# Side-chain swaps in a minibinder against Chryseobacterium release factor A

The target was protein subunit release factor A from Chryseobacterium, and the sequence used may represent one domain of it. The site comprised helical surfaces and a connecting loop, with a mixture of nonpolar, polar and charged side chains.

Target sequence: MENKEELTNRLKNLLKRKEEFSILLENFNFQTKKEADQYIKNNQSKFDELKKITEEIREVKFLLMTPQEKNQYLEEQKKLKEKYSGN

The starting binder was a 65-residue design with three helices: DDDTEEYMILILILLIDFLADKPPKNKEKIIKILNFFEKHFPDSKEGREAVKEALDIVEEAIKKQ

Modelled complex:
Amino acid sequence: MENKEELTNRLKNLLKRKEEFSILLENFNFQTKKEADQYIKNNQSKFDELKKITEEIREVKFLLMTPQEKNQYLEEQKKLKEKYSGN
Amino acid sequence: DDDTEEYMILILILLIDFLADKPPKNKEKIIKILNFFEKHFPDSKEGREAVKEALDIVEEAIKKQ
């Protein structure tokens, strides 16, 4: 398991890599769903990579949490899950 | 259509998360993106919940200022 310093450096590198996708997200400006769908299709591999990077960021952030922060996070996830299920 | 909607929801969360990291510059663009998604997910439970989650993200980013 990575120690706190290694996890922090990995997070910094992931965030830096995420910033490389900023132009892709900033260019997301469409008036119709058809235009947006075509843009997504044309850039699907980049969006897939961004999804993977974002998932890794979430994982590293969770590993960096204190036990108290983890408990709060898990409680919030339960509330969100209950809210979606009830509605 | 279902695959496209799932990608649109993913992109909404990614866009808002990314833009909220730099909140002063991006409020107007965040609003435009949210309005686009609200227009195109009118009756989707998943779409409505994604917009609400995105609004919560924006509100938390504003509190940090």

All structures and binding outcomes described here were computed, not measured. Each variant was made from, and compared with, the best design up to that point, called the working design. Swaps always refer to binder residues.

## p.Phe18Leu + p.Lys45Glu

Phe18 lay in helix 1 and Lys45 in helix 3. The starting design could not be placed reliably on the target, so neither had assignable contacts. The swaps yielded a binder predicted to grip about as firmly as the working design, and were not kept. Placement remained uncertain.

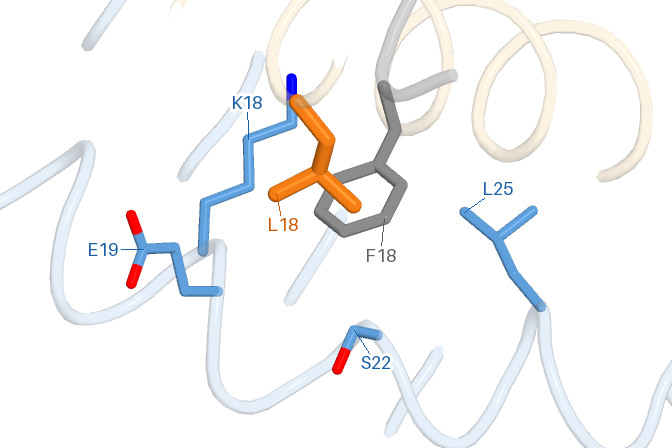
The p.Phe18Leu swap, with the old side chain gray, the new one orange, and target Lys18, Glu19, Ser22 and Leu25 blue. Each close-up shows one of several predicted models, with close polar atoms joined by dashes; only those that persist from model to model count as bonds in the text.

## p.Met8Ala + p.Ile11Met + p.Phe36Leu

These swaps altered two nonpolar residues in helix 1 and one in helix 2, none with defined contacts. Versus the working design, the variant was predicted to bind worse. It also lacked a dependable binding geometry, so contacts could not explain the decline.

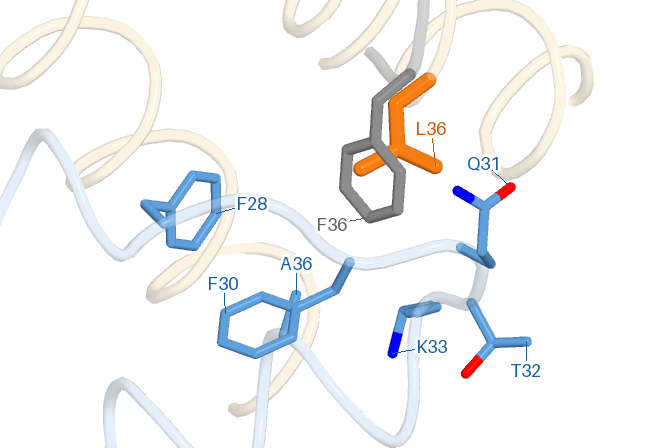
The p.Phe36Leu swap beside target Phe28, Phe30, Gln31 and Thr32.

## p.Glu49Asp

This swap shortened an acidic side chain in helix 3 that had no known partner. The variant was a comparable predicted hit to the working design and was not retained. Its position on the target was still unresolved.

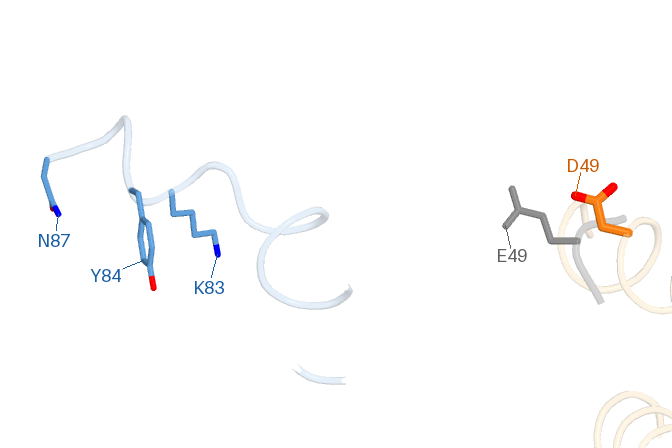
The p.Glu49Asp swap with target Lys83, Tyr84 and Asn87.

## p.Phe41Tyr

Phe41, a loop residue without assigned contacts, received a hydroxyl group. The resulting binder was predicted to grip more firmly and became the working design. The complex now had a defined arrangement, with Tyr41 resting against target Lys33. A ring with a polar tip may suit this charged surface better, although that contact alone hardly explains why the whole binder settled.

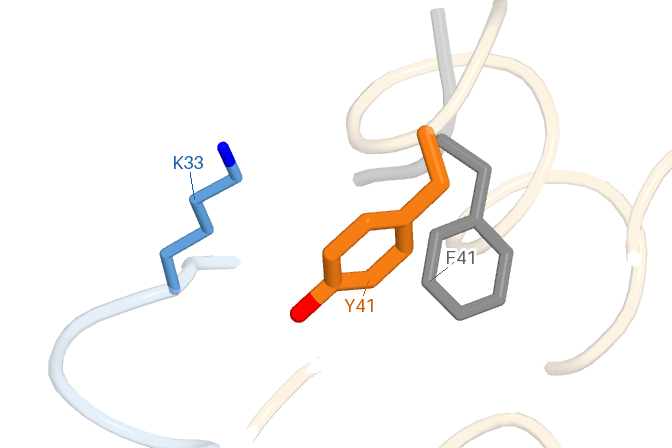
The p.Phe41Tyr swap near target Lys33, with the old binder superimposed on the new pose.

## p.Tyr7Lys

Tyr7 in helix 1 lay against target Ile40 and Phe47 and hydrogen-bonded to target Asp48. Versus the working design, p.Tyr7Lys was predicted to bind far worse. The binder could no longer be placed reliably. Lysine could in principle pair with the aspartate, but probably could not replace the ring's broad nonpolar contact.

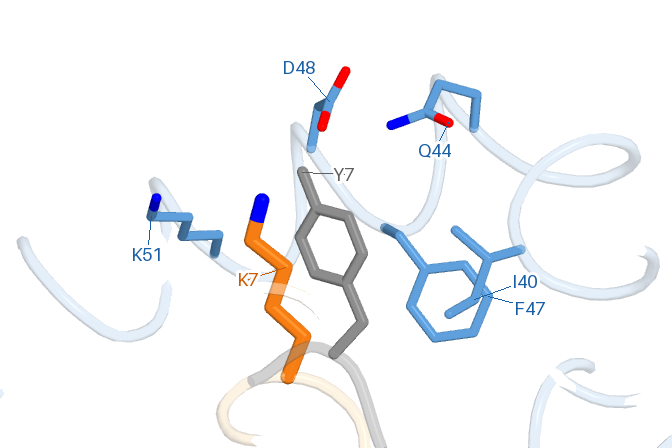
The p.Tyr7Lys swap overlaid on the earlier pose, with target Ile40, Phe47 and Asp48.

## p.Leu10Phe + p.Lys32Ala + p.Phe36Leu

Leu10 in helix 1 touched target Lys51 and Thr54. In helix 2, Lys32 hydrogen-bonded to target Asn29, while Phe36 nestled among target Phe28, Phe30, Gln31, Thr32 and Ala36. The variant was a far weaker predicted hit than the working design and had no well-defined placement. Crowding at position 10, the missing hydrogen-bond donor or poorer coverage of the target loop could each have contributed.

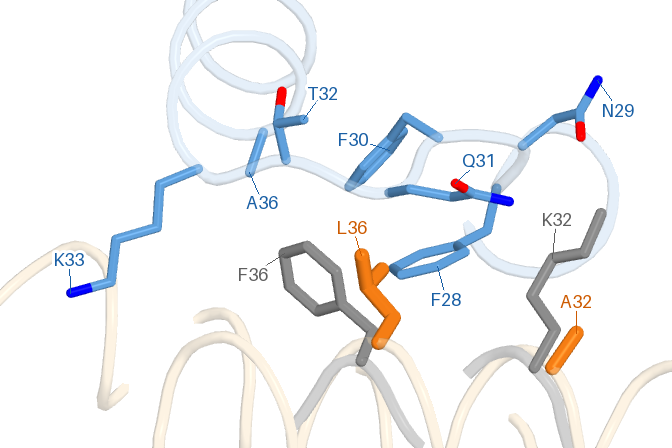
The p.Lys32Ala + p.Phe36Leu swaps overlaid on the earlier pose, with target Phe28, Asn29, Phe30 and Thr32.

## p.Tyr7Ala + p.Lys45Glu + p.Glu60Lys

Tyr7 engaged target Ile40, Phe47 and Asp48. In helix 3, Lys45 sat near the like-charged target Lys83, and Glu60 had no consistent partner. The swaps yielded a binder expected to grip far less firmly than the working design. No reliable complex emerged. Removal of the tyrosine ring was the likeliest cause, given the earlier single swap there.

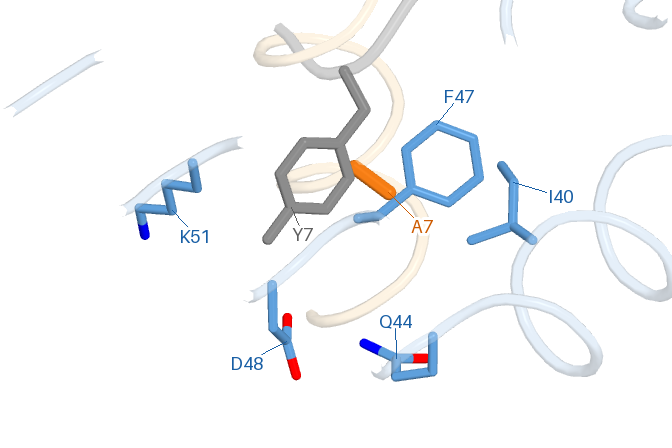
The p.Tyr7Ala swap with target Ile40, Gln44, Phe47 and Asp48.

## p.Asp21Glu + p.Lys27Leu + p.Lys45Glu

Asp21 in helix 1 and Lys27 in helix 2 made no lasting contact with the target, whereas Lys45 lay close to target Lys83. The variant was predicted to bind better than the working design, and all three swaps were carried forward.

Neither Leu27 nor Glu45 found a regular partner, and Glu21 approached the like-charged target Glu19. Elsewhere, binder Thr4 gained packing against target Asp37. Relief of the repulsion between the lysines was a plausible benefit, but was not tested alone.

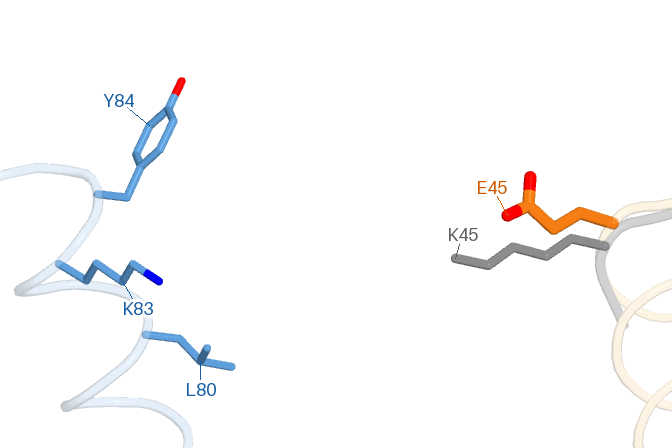
The p.Lys45Glu swap with target Leu80, Lys83 and Tyr84.

## p.Thr4Ile + p.Tyr7Lys + p.Glu49Asp

Thr4 in helix 1 touched target Ala36, Asp37 and Ile40, hydrogen-bonding to the aspartate. Tyr7 covered target Ile40 and Phe47 and hydrogen-bonded to target Gln44 and Asp48, while Glu49 was unengaged. This binder was a far weaker predicted hit than the working design.

Ile4 still touched target Asp37 but had no hydroxyl to offer it. Lys7 kept the tyrosine's nonpolar partners and formed a salt bridge with target Asp48, while binder Glu6 and Met8 lost packing. The salt bridge and scattered gains elsewhere apparently could not offset the losses.

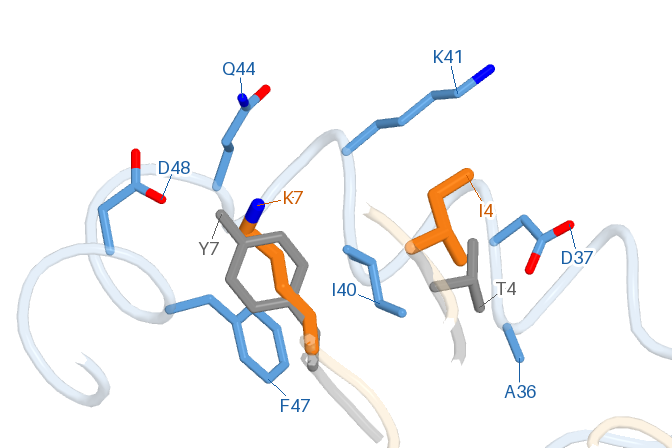
The p.Thr4Ile + p.Tyr7Lys swaps with target Asp37, Ile40, Phe47 and Asp48.

## p.Leu15Ile + p.Lys29His

Leu15 in helix 1 contacted target Leu25, and Lys29 in helix 2 hydrogen-bonded to the backbone of target Glu26 and Phe28. The swaps yielded a binder modelled to grip less firmly than the working design. Both new residues preserved those contacts, and His29 added a backbone bond to target Leu25 and packing against target Glu26. Binder Met8 shifted from target Phe30 and Phe47 to Phe28. These changes did not clearly explain the decline.

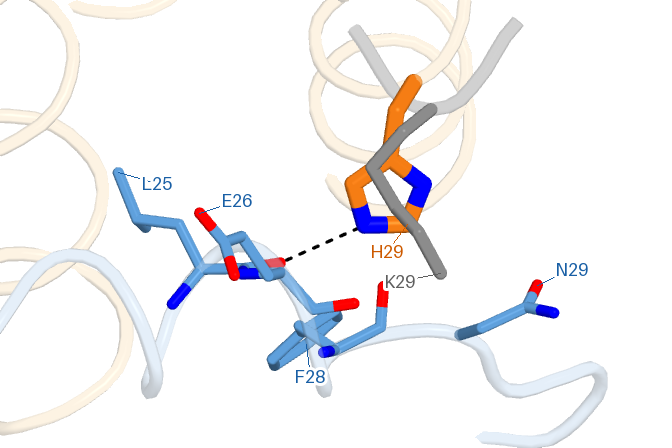
The p.Lys29His swap with target Leu25, Glu26, Phe28 and Asn29.

## p.Ile11Leu + p.Glu49Asp

Ile11 in helix 1 sat on a nonpolar patch formed by target Leu24, Phe28 and Phe47, and Glu49 had no stable contact. Versus the working design, this variant was predicted to bind better, and both swaps were kept.

Leu11 additionally reached target Leu25, perhaps because leucine branches farther from the backbone. Asp49 formed a salt bridge with target Lys83 and both touched and hydrogen-bonded to target Tyr84. Either swap could have helped, since p.Glu49Asp had been neutral alone only in a binder with no settled placement.

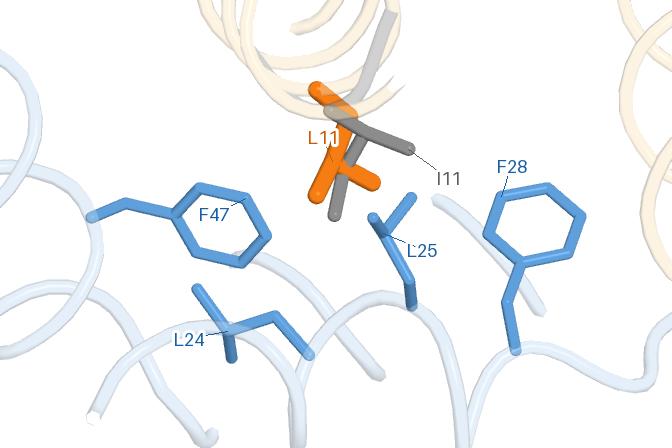
The p.Ile11Leu swap with target Leu24, Leu25, Phe28 and Phe47.

## p.Leu15Ile + p.Pro23Lys + p.Lys29His

Leu15 touched target Leu25, the loop residue Pro23 had no regular partner, and Lys29 lay against target Glu26 and Phe28, bonding to their backbone. The variant was a stronger predicted hit and became the working design.

Ile15 retained its neighbour, His29 bonded to the backbone of target Leu25 and Phe28, and Lys23 formed a salt bridge with target Glu19. Because the other two swaps had fared worse as a pair, the new charge pairing was the likeliest source of the gain, although the working design had changed in between.

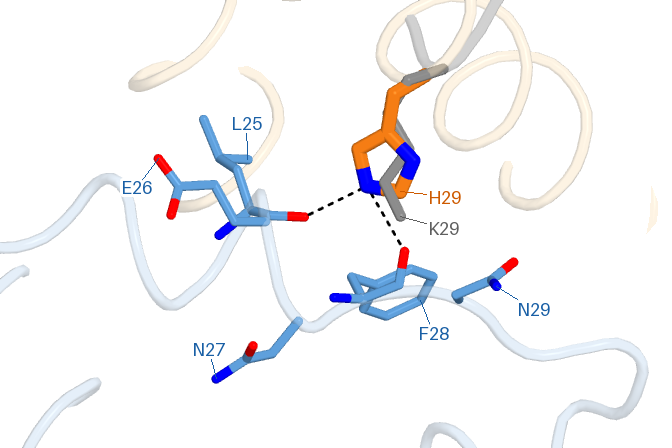
The p.Lys29His swap beside the target segment from Leu25 to Asn29.

## p.Glu6Pro

Glu6, early in helix 1, formed a salt bridge with target Lys51. The swap yielded a binder predicted to grip about as firmly as the working design, and was not adopted. Pro6 made no persistent contact, and binder Tyr7 lost its packing against target Asp48. The salt bridge therefore appeared dispensable, and proline is often tolerated near the start of a helix.

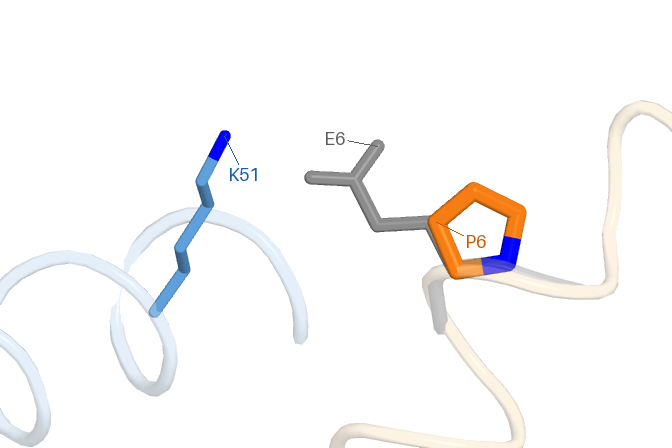
The p.Glu6Pro swap with target Lys51.

## p.Thr4Ile + p.Phe18Leu

Thr4 hydrogen-bonded to target Asp37 and touched target Ile40, while Phe18 spread across target Lys18, Glu19, Ser22 and Leu25. Versus the working design, the variant was predicted to bind far worse. Ile4 kept only packing against target Asp37, and Leu18 merely grazed target Ser22 and Leu25. Binder Glu21 also lost a salt bridge to target Lys18. Despite some new contacts elsewhere, helix 1 probably loosened at both ends.

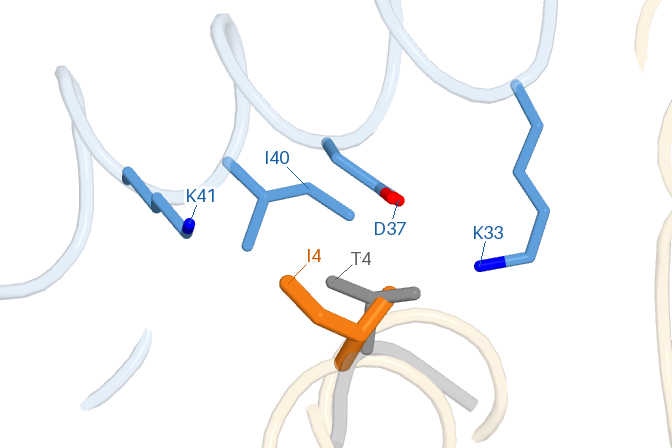
The p.Thr4Ile swap with target Lys33, Asp37, Ile40 and Lys41.

## p.Tyr7Lys + p.Leu34Ala

Tyr7 contacted target Ile40, Gln44, Phe47 and Asp48, whereas Leu34 in helix 2 had no regular target partner. The variant was a far weaker predicted hit than the working design and could not be positioned with confidence. Loss of the tyrosine may have sufficed, though trimming Leu34 could also have weakened the binder's fold.

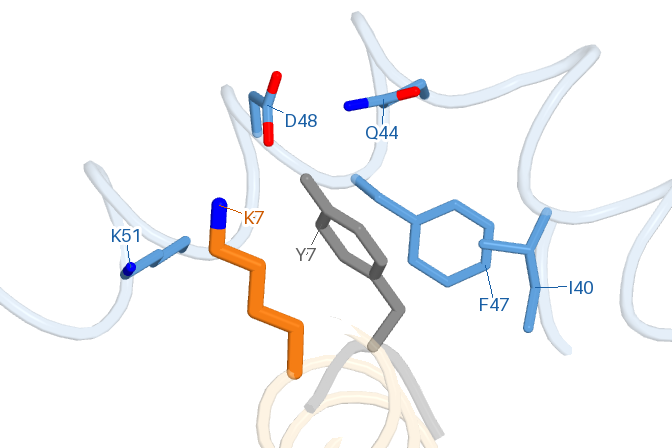
The p.Tyr7Lys swap superimposed on the earlier pose, with target Ile40, Gln44, Phe47 and Asp48.

## p.Asp1Tyr + p.Leu10Trp + p.His29Met

The terminal Asp1 brushed target Lys33 and Asp37, Leu10 leaned on target Lys51, and His29 bonded to the backbone of target Leu25 and Phe28. The swaps yielded a binder expected to grip far less firmly than the working design. Its placement was uncertain. Tryptophan may have been too bulky, and a methionine side chain cannot donate hydrogen bonds, but the effects were not separated.

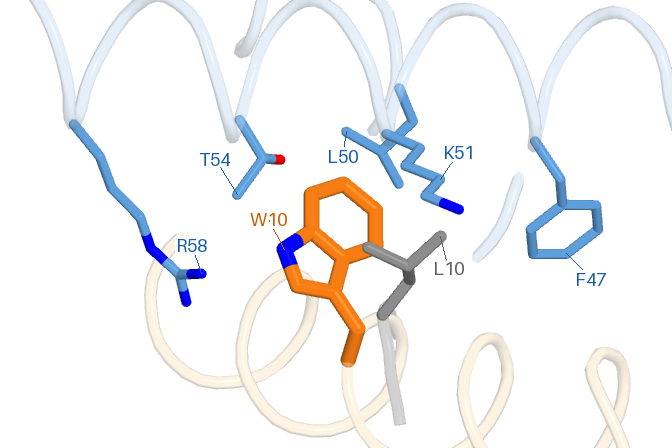
The p.Leu10Trp swap overlaid on the earlier pose, with target Phe47, Leu50, Lys51 and Thr54.

## p.Asp3Glu + p.Tyr7Lys + p.Lys64Ala

Asp3 in helix 1 and Lys64 in helix 3 had no consistent contacts, while Tyr7 combined packing with hydrogen bonds to target Gln44 and Asp48. Versus the working design, the variant was predicted to bind worse. Lys7 still touched target Ile40 and Phe47 but made neither hydrogen bond, and binder Thr4 lost its hold on target Asp37 and Ile40. These losses probably outweighed the packing gained elsewhere.

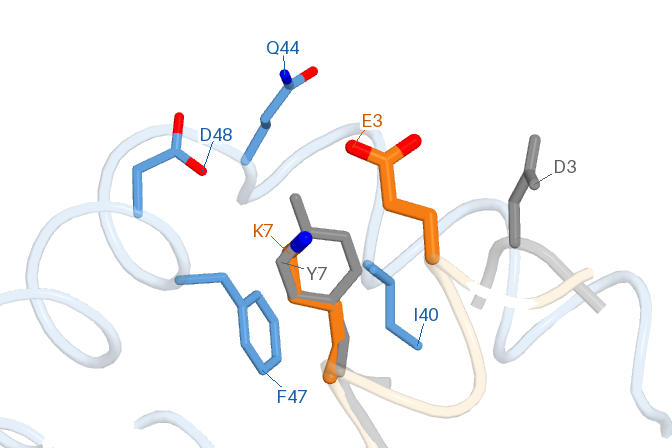
The p.Asp3Glu + p.Tyr7Lys swaps with target Ile40, Gln44, Phe47 and Asp48.

## The resulting design and the target's preferences

The best design carried p.Ile11Leu + p.Leu15Ile + p.Asp21Glu + p.Pro23Lys + p.Lys27Leu + p.Lys29His + p.Phe41Tyr + p.Lys45Glu + p.Glu49Asp. It had a confidently modelled interface and was predicted to bind far better than the starting design.

Final sequence: DDDTEEYMILLLILIIDFLAEKKPKNLEHIIKILNFFEKHYPDSEEGRDAVKEALDIVEEAIKKQ

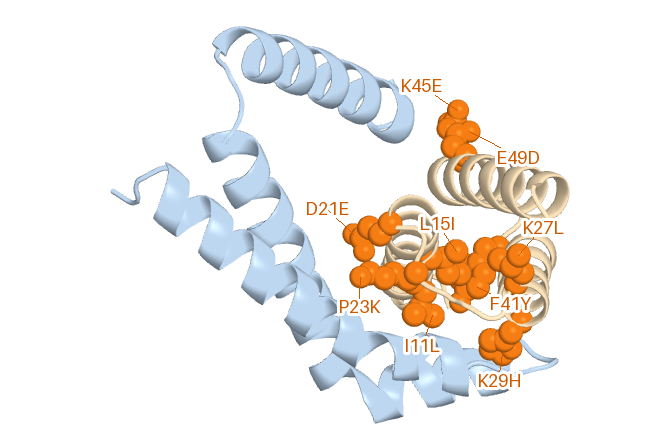
The whole final complex, with the target pale blue, the binder pale orange and side chains that differ from the start as orange spheres.

The predictions favored a binder whose first helix laid nonpolar residues (Met8, Leu11, Leu14, Ile15 and Phe18) along the surface around target Leu25, Phe28 and Phe47. Binder Tyr7 had the clearest support, supplying a ring for target Ile40 and Phe47 and a hydroxyl for target Gln44 and Asp48. Binder Tyr41, beside target Lys33 and Asp37, was the only gain isolated by a single swap. Combined swaps suggested a small hydrogen-bonding residue at binder position 4, aromatic rings at 18 and 36, and a donor to the target backbone at 29.

At the edges, the predictions favored complementary charge: lysine at binder position 23 for target Glu19, and acidic residues at 45 and 49 near target Lys83. They disfavored lysine or alanine in place of Tyr7. Variants with isoleucine at position 4, a bulky aromatic at 10 or leucine at 36 also fared worse, although those swaps always came with others.